Biochemist: The target is a helix-turn-helix domain-containing protein from Paracoccaceae.

Target sequence: MGRDKRNEKLSGFVPLLFRTTDAPAWVALNVYAKALFPMMKKRAGPHGSQNGKFSLSVREAAEYLGCSKDTATRAMHELQAKGFAFPVRVGALGAQGLGNASEWRVTDTATPDRKPATCEFLQWQPGQEYPVKRGKRPPKKTKPCPTR

Starting minibinder: QDLEAEFRALLASGGDYDAIYDLAERRMIEAIRKANARGGDDDDDEKDDEIEKIMMEVFDVFSRIYEELDNS

Co-folded model of the target and the binder:
């Protein structure tokens, strides 16, 4: 019987370290982005085993956060702009580009192919945003103005 | 409130790391939803600061517990 029980309790996720939460980029995130990042780390799997391979849709994020899809989209954009997460291209493996923009990597965690954490958020400064990949959905023709 | 006691009680009851992560997520989401239910103004900076304070407590407790489990 294997008795490495500590690995079972640690089978979850790479921790969210103080270094990350003290970074100016983290402080500048809106609260929905701050709440979404741990969800992404959870999907990145134990020791980042799914980092760069896990998917997360706007709908899933909105349901998770208990917020609108617009709010979830802004949170996902914030995480990209401040260097916490980026969509990963499936590239040559897919050959047809299938599913490329929906897979993610978190930057505070290594990827399974032995690349170390890139931590772009540590170099972020106000006014120096990282590229944001946006979904190209057909816009609704009209939406009500907030009249209150 | 006494977030650390909740996390450690979950561990003592046989919870694993996934369970602790789920509790941390739940507390963060509860803080967002509770703050949103209190006021009608979603752009209230005081509300966002309150949410962030709770989230930072959750992250702080979670990180300490994780390091204790990882260091053994």
């Amino acid at each position: 019987m294997g008795r490495d029980k500590r690995n079972e309790k640690l089978s979850g996720f790479v921790p969210l370290l103080f270094r990350t939460t003290d970074a100016p980029a983290w402080v500048a995130l809106n609260v929905y982005a701050k709440a979404l990042f741990p969800m992404m780390k959870k999907r990145a799997g134990p020791h980042g085993s799914q980092n760069g391979k896990f998917s997360l849709s706007v709908r899933e994020a909105a349901e998770y956060l208990g917020c609108s899809k617009d709010t979830a989209t802004r949170a996902m954009h914030e995480l990209q702009a401040k260097g916490f997460a980026f969509p990963v291209r499936v590239g040559a493996l897919g050959a047809q580009g299938l599913g490329n923009a929906s897979e993610w990597r978190v930057t505070d965690t290594a990827t399974p192919d032995r690349k170390p954490a890139t931590c772009e958020f540590l170099q972020w400064q106000p006014g120096q945003e990282y590229p944001v990949k946006r979904g190209k959905r057909p816009p609704k023709k009209t939406k009500p103005c907030p009249t209150r | 409130q006494d977030l650390e006691a909740e996390f450690r009680a979950l561990l003592a009851s046989g919870g694993d790391y996934d369970a602790i992560y789920d509790l941390a997520e739940r507390r963060m989401i509860e803080a967002i939803r509770k703050a949103n239910a209190r006021g009608g103004d979603d752009d209230d900076d005081e509300k966002d600061d309150e949410i962030e304070k709770i989230m930072m407590e959750v992250f702080d407790v979670f990180s300490r517990i994780y390091e204790e489990l990882d260091n053994s």

Structural biologist: Every structure and outcome here comes from computation rather than measurement.

Biochemist: The first step makes E52G, F59L and Y66D in the binder. Glu52 pairs with the target's Lys34, Phe59 rests against its Leu16, Thr21, Trp26 and Pro38, and Tyr66 against its Leu10 and Pro15. True or false: these edits strengthen predicted binding.

Structural biologist: False; it weakens, and no reliable pose emerges. Losing a salt bridge or placing a charge on a nonpolar patch could each be responsible.

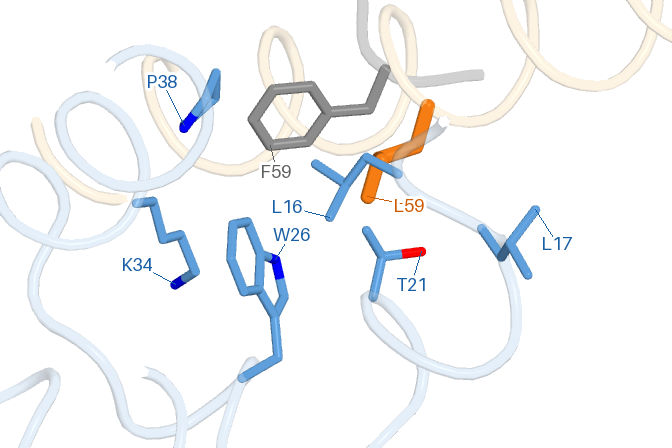
F59L overlaid on the earlier pose near target Leu16, Trp26 and Pro38, with the old side chain gray, the new orange and target residues blue. Only one of the repeated predictions is pictured each time, with dashes for its possible hydrogen bonds; some don't hold up in repeat predictions, and the text doesn't count them.

Biochemist: Where does D22E, E25W and I51F stand against the baseline, our best design so far? Both acids pair with target Lys42, Glu25 also touches target Tyr64, and Ile51 meets target Val31.

Structural biologist: Behind it in the predictions, with its placement uncertain. The larger side chains may fit poorly, but I can't separate their effects.

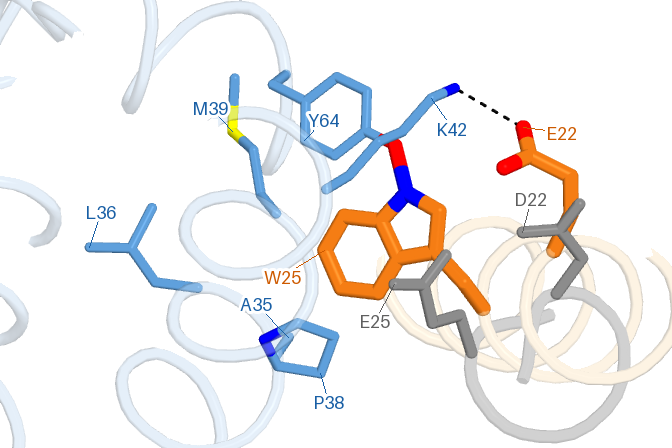
E25W and D22E near target Pro38, Lys42 and Tyr64.

Biochemist: Take I32V, Y66E and L69I. Binder Ile32 touches target Tyr32, while Tyr66 and Leu69 share target Leu10. My colleague expects poorer binding. Is that so?

Structural biologist: Yes, the predictions agree, and offer no dependable pose. As with aspartate, an acid at 66 may suit the nonpolar Leu10 and Pro15 badly.

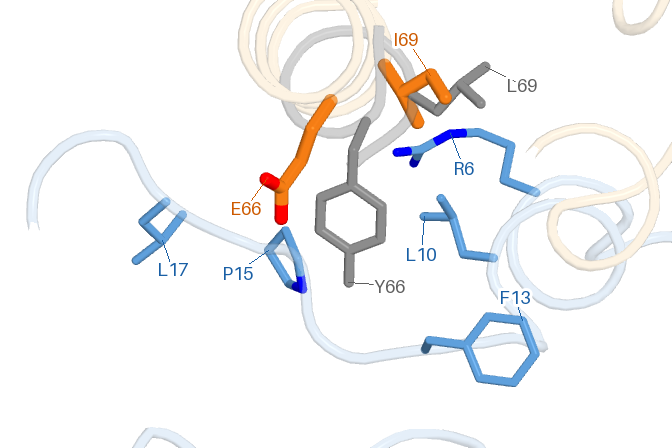
Y66E and L69I overlaid on the earlier pose near target Leu10 and Pro15.

Biochemist: Identify the impact of E25N, R33F and L69V. Glu25 pairs with target Lys42, Arg33 grazes the target from Glu63 to Gly66, and Leu69 contacts its Leu10.

Structural biologist: Predicted binding strength decreases. The binder has no settled position, so the cause stays open.

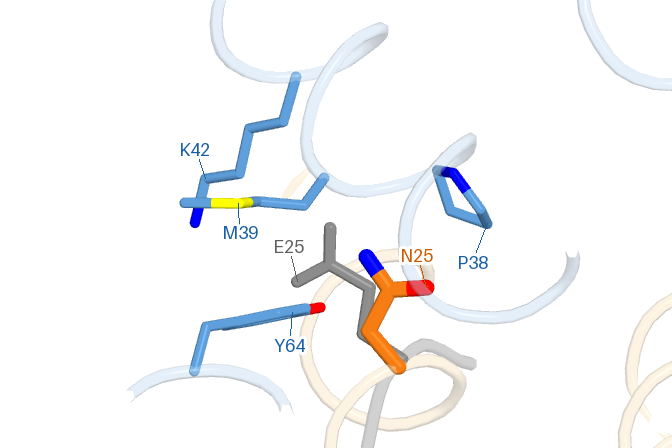
E25N near target Lys42 and Tyr64.

Biochemist: Do R33K, E67Q and D70Y compromise binding? Arg33 only brushes the target, Glu67 has no steady partner, and Asp70 touches target Leu10 and has a backbone hydrogen bond with target Arg6.

Structural biologist: Yes, computed binding suffers, and the pose is unresolved. Removing acids might reduce attraction to this basic target, but that is a guess. The starting design remains the baseline.

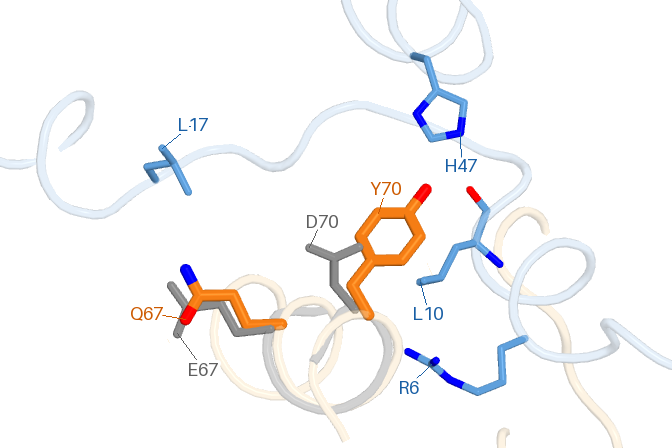
D70Y and E67Q overlaid on the earlier pose near target Arg6, Leu10 and Leu17.

Biochemist: Binder Tyr17 lies against target Leu10 and Phe13, and bonds backbone to backbone with target Lys9. True or false: Y17M strengthens predicted binding.

Structural biologist: True, it improves, and Y17M enters the baseline. Methionine keeps Lys9 and Leu10 but leaves Phe13, while binder Ile29 loses target Leu65. Those losses don't explain the gain; perhaps a flexible chain fits better beside Leu10.

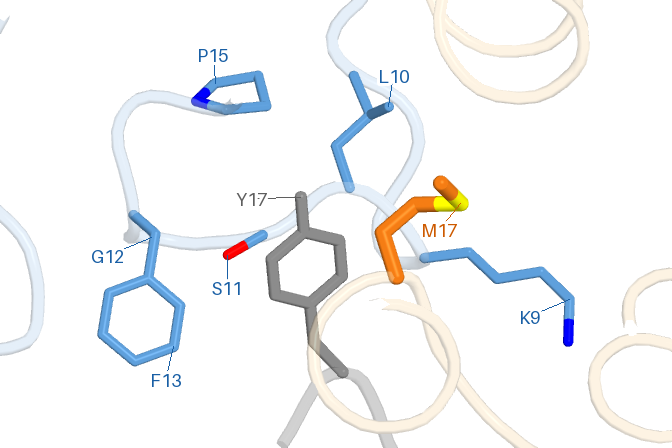
Y17M near target Lys9, Leu10 and Phe13.

Biochemist: Where does D42K, E52D and F59M stand? Asp42, in a binder loop, skims target Tyr32 and Thr71. Glu52 pairs with target Lys34, and Phe59 sits on the patch around target Leu16.

Structural biologist: Far behind the baseline, as modelled, with no trustworthy pose. The charge reversal may be unwelcome, or the shorter acid may struggle to reach Lys34.

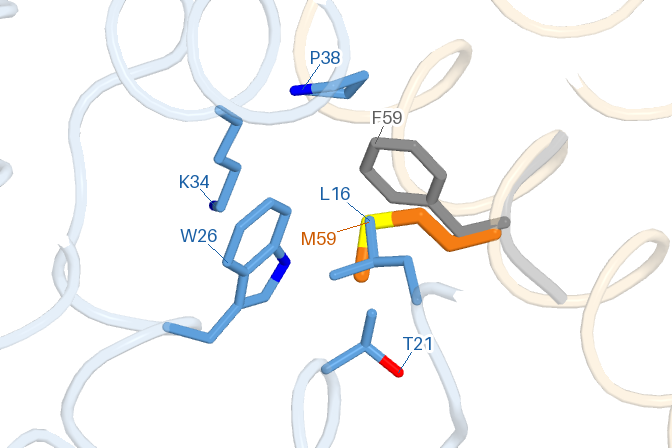
F59M overlaid on the earlier pose near target Leu16, Trp26 and Pro38.

Biochemist: Consider D18E, I32V and D48L. Asp18 hydrogen-bonds to target Ser11 and touches Phe13, Ile32 contacts target Tyr32 and Leu65, and Asp48 meets target Val31. Is my colleague justified in expecting poorer binding?

Structural biologist: No, predicted binding is much stronger, and all three edits are kept. Glu18 retains only Phe13 and Val32 only Tyr32, while Leu48 covers both Val31 and Tyr32. Binder Ile29 regains target Leu65 and Asn36 engages Leu65 and Gly66, though Phe59 loses target Thr21. Replacing an acid with leucine on a nonpolar surface plausibly helps, but no edit is isolated.

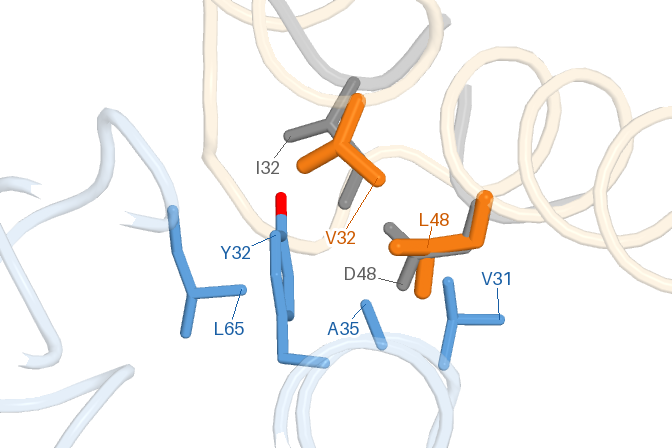
I32V and D48L near target Val31, Tyr32 and Leu65.

Biochemist: Identify the impact of L11D, Y21M and V32Y. Binder Leu11 has no steady contact, and Val32 touches target Tyr32. Tyr21 lies among target Phe13, Pro15, Pro38 and Lys42, hydrogen-bonding to the Pro38 backbone.

Structural biologist: Computed binding strength falls sharply, and no clear pose remains. I suspect the loss of that well-surrounded ring, though crowding at binder position 32 could contribute.

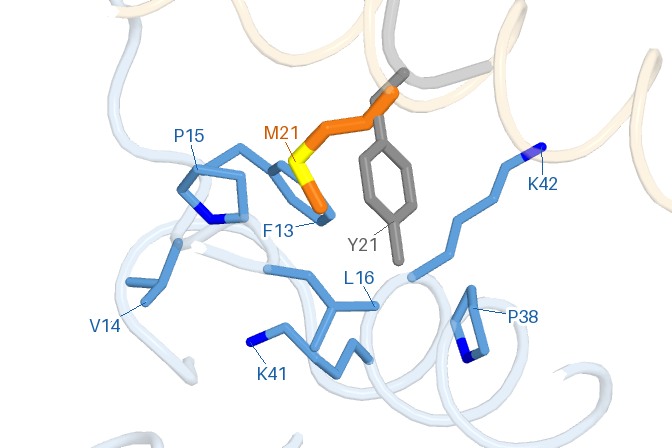
Y21M overlaid on the earlier pose near target Phe13, Pro15, Pro38 and Lys42.

Biochemist: Do N36Y, D42S and N71E compromise binding? Asn36 hydrogen-bonds to target Tyr32 and the backbone of Leu65 and Gly66. Asp42 now bonds to target Tyr32, Ser68 and Thr71, and Asn71 has no steady partner.

Structural biologist: Yes, according to the predictions. Tyr36 reaches target Cys67 and Ser68, but neither Ser42 nor Glu71 holds a contact. Binder Asp43 loses its salt bridge to target Arg74, and Leu48 leaves Tyr32. A new bond from binder Asp41 to Thr71 apparently can't replace the original polar network.

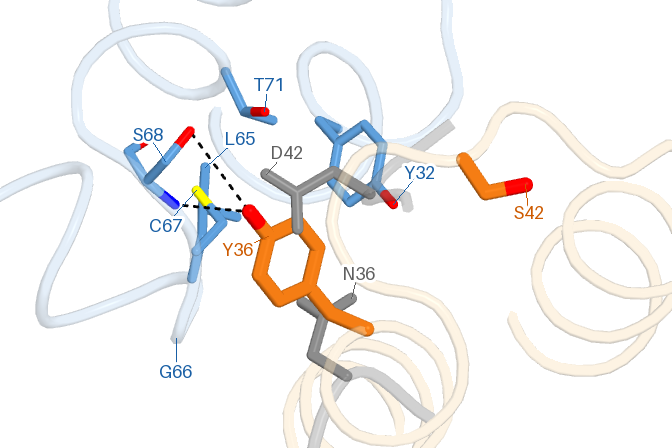
N36Y and D42S near target Tyr32, Gly66, Ser68 and Thr71.

Biochemist: In the binder's third helix, Phe62 touches target Pro15, while Leu69 and Asp70 now only graze the area around target Arg6 and Leu10. True or false: F62N, L69V and D70K strengthen predicted binding.

Structural biologist: True, it improves, and all three join the baseline. Val69 settles against Leu10, while Asn62 and Lys70 make only glancing contact. Binder Asp16 and Glu18 gain target Ser11 and Tyr21 gains Lys41, while Val32 loses Tyr32 and Phe59 loses Trp26. A subtle reseating may explain it. L69V also appeared in a losing step, so its own contribution is unclear.

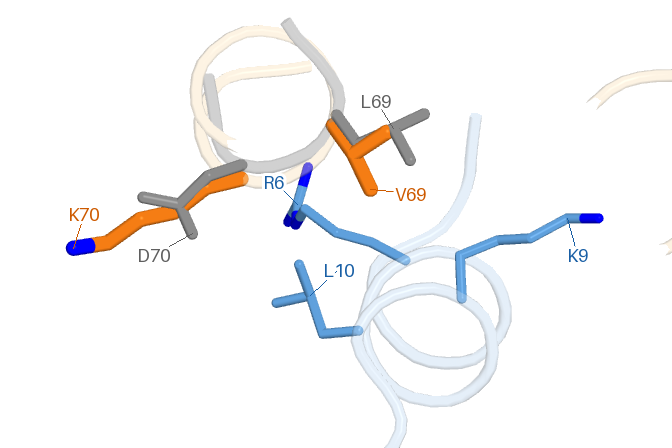
L69V and D70K near target Arg6, Lys9 and Leu10.

Biochemist: Where does I29K, E52K and Y66W stand? Ile29 contacts target Tyr64 and Leu65, Glu52 meets target Val31 and pairs with Lys34, and Tyr66 covers target Leu10, Pro15 and Leu17.

Structural biologist: Far behind the baseline in predicted binding. Trp66 keeps the same partners, but Lys29 loses Leu65, Lys52 loses the salt bridge, and binder Arg33 no longer bonds to Tyr64. The lysines seem the likelier cause, with one beside a nonpolar patch and the other near a like charge.

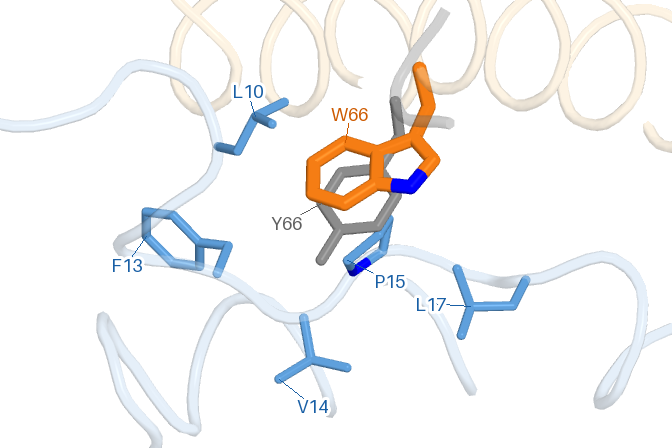
Y66W near target Leu10, Pro15 and Leu17.

Biochemist: My colleague expects L11H, L48F and S72V to bind more poorly. Binder Leu11 and Ser72 have backbone hydrogen bonds with target Lys9 and Arg6 respectively, and Leu48 covers target Val31 and Tyr32. Your opinion?

Structural biologist: The predictions side with your colleague, by a wide margin. His11 and Val72 disengage. Phe48 keeps its partners, but binder Val32 loses target Leu65, and Asp42 loses Cys67 and its bond to Tyr32. The larger ring may displace that loop, though the other edits could matter too.

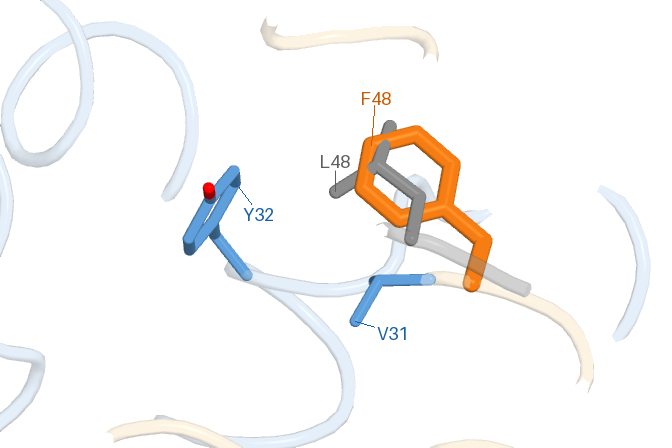
L48F near target Val31 and Tyr32.

Biochemist: Identify the impact of S63L alone. Ser63 hydrogen-bonds to the backbone of target Leu16 and touches Phe18.

Structural biologist: Predicted binding strength drops steeply. Leucine contacts target Leu17 and Phe18, and binder Phe59 regains Trp26, but the hydrogen bond disappears and binder Asp16 leaves Ser11. A small hydroxyl probably satisfies that backbone in a way a bulky hydrocarbon cannot.

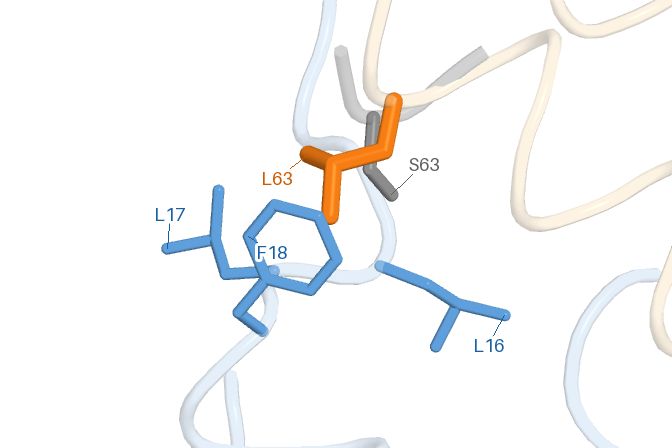
S63L near target Leu16, Leu17 and Phe18.

Biochemist: Do Y21F, F59L and E67D compromise binding? Tyr21 bonds to the target's Pro38 backbone from its niche by Phe13 and Pro15, Phe59 contacts target Leu16 and Pro38, and Glu67 touches target Phe18.

Structural biologist: No, the variant matches the baseline in the predictions, and isn't adopted. Phe21 loses the bond but keeps its neighbors and adds Leu16. Leu59 trades Pro38 for Thr21 and Trp26, and Asp67 stays on Phe18. The ring at 21 seems more important than its hydroxyl, and F59L may not have caused the first step's decline.

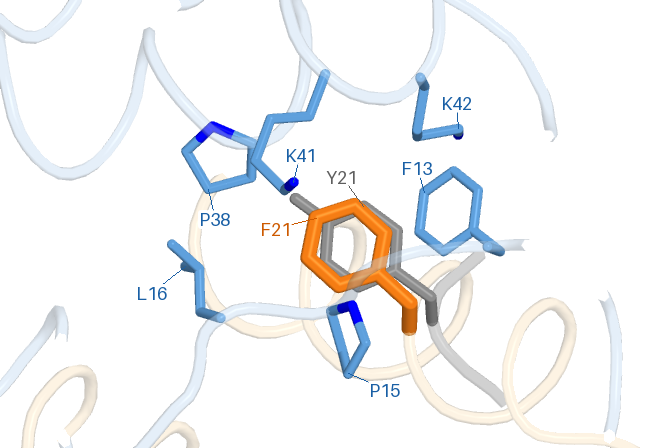
Y21F near target Phe13, Pro15, Leu16 and Pro38.

Biochemist: Met17 contacts target Lys9 and Leu10, Arg33 bonds to the target's Tyr64 backbone, and Asn36 to its Tyr32, Leu65 and Gly66. True or false: M17A, R33G and N36V strengthen predicted binding.

Structural biologist: False; it becomes much weaker, with no credible pose. These replacements lack hydrogen-bonding side chains, and glycine may also loosen the binder's second helix.

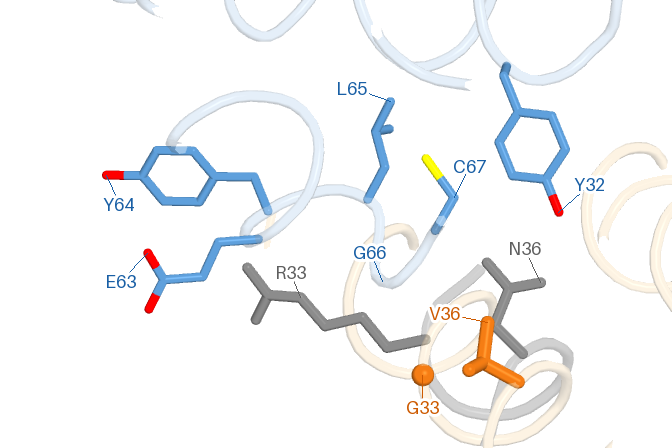
N36V and R33G near target Tyr32, Tyr64, Leu65 and Gly66.

Biochemist: Where does E18V, I29Q and R33V stand? Glu18 touches target Phe13 and has a backbone bond with Ser11, Ile29 covers target Tyr64 and Leu65, and Arg33 bonds to Tyr64's backbone.

Structural biologist: Behind the baseline, as computed. Val18 keeps only Phe13, and Val33 hardly reaches the target. Gln29 now bonds to Tyr64's backbone but abandons Leu65, so the new bond apparently doesn't repay the losses.

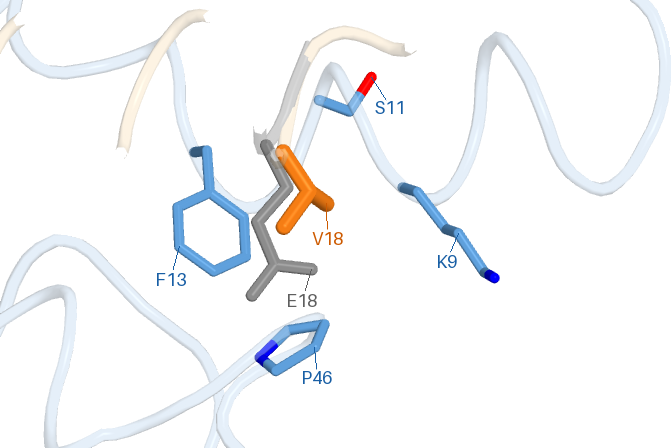
E18V near target Ser11 and Phe13.

Biochemist: Glu25 forms a salt bridge with target Lys42 and a hydrogen bond with target Tyr64. Does E25L bind more poorly, as my colleague thinks?

Structural biologist: No, predicted binding is comparable, and the baseline stays. Leu25 lies against Pro38 and Lys42, while binder Glu18 picks up a salt bridge to Lys42, possibly compensating. An acid at 25 therefore seems dispensable here.

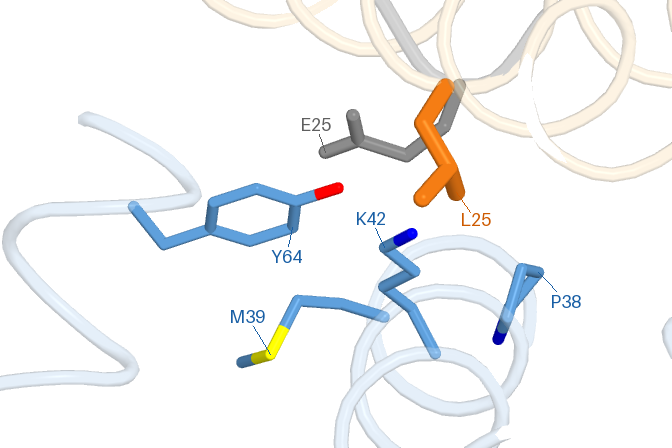
E25L near target Pro38, Lys42 and Tyr64.

Biochemist: Which design is best overall?

Structural biologist: The one carrying Y17M, D18E, I32V, D48L, F62N, L69V and D70K. It is predicted to bind far better than the start, with a confidently modelled interface.

Final sequence: QDLEAEFRALLASGGDMEAIYDLAERRMIEAVRKANARGGDDDDDEKLDEIEKIMMEVFDVNSRIYEEVKNS

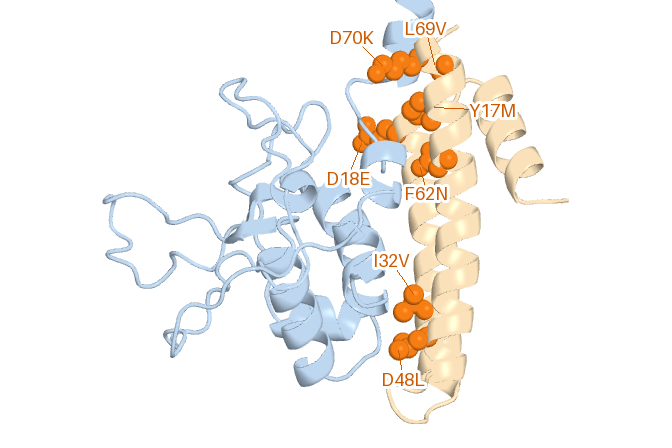
The whole final complex, with the target pale blue, the binder pale orange and side chains that differ from the start as orange spheres.

Biochemist: What does this target want from a binder?

Structural biologist: The predictions favor nonpolar coverage from two helices: methionine at binder position 17 against target Leu10, an aromatic ring at 21 between Phe13 and Pro38, isoleucine at 29 on Tyr64 and Leu65, and leucine at 48 on Val31 and Tyr32. They also favor phenylalanine or leucine at 59 by target Leu16, and tyrosine at 66 over Leu10 and Pro15.

Among polar contacts, they favor serine at binder position 63 for the target's Leu16 backbone, Arg33, Asn36 and Asp42 along the target's Tyr64 to Thr71 stretch, and acids facing its Lys34, Lys42 and Arg74. Position 25 accepts glutamate or leucine.

The clearest thing to avoid is leucine at 63. Acids at 66, lysines at 29 or 52, and extra bulk at 32, 36 or 48 also look unfavorable, though that evidence comes only from combined edits.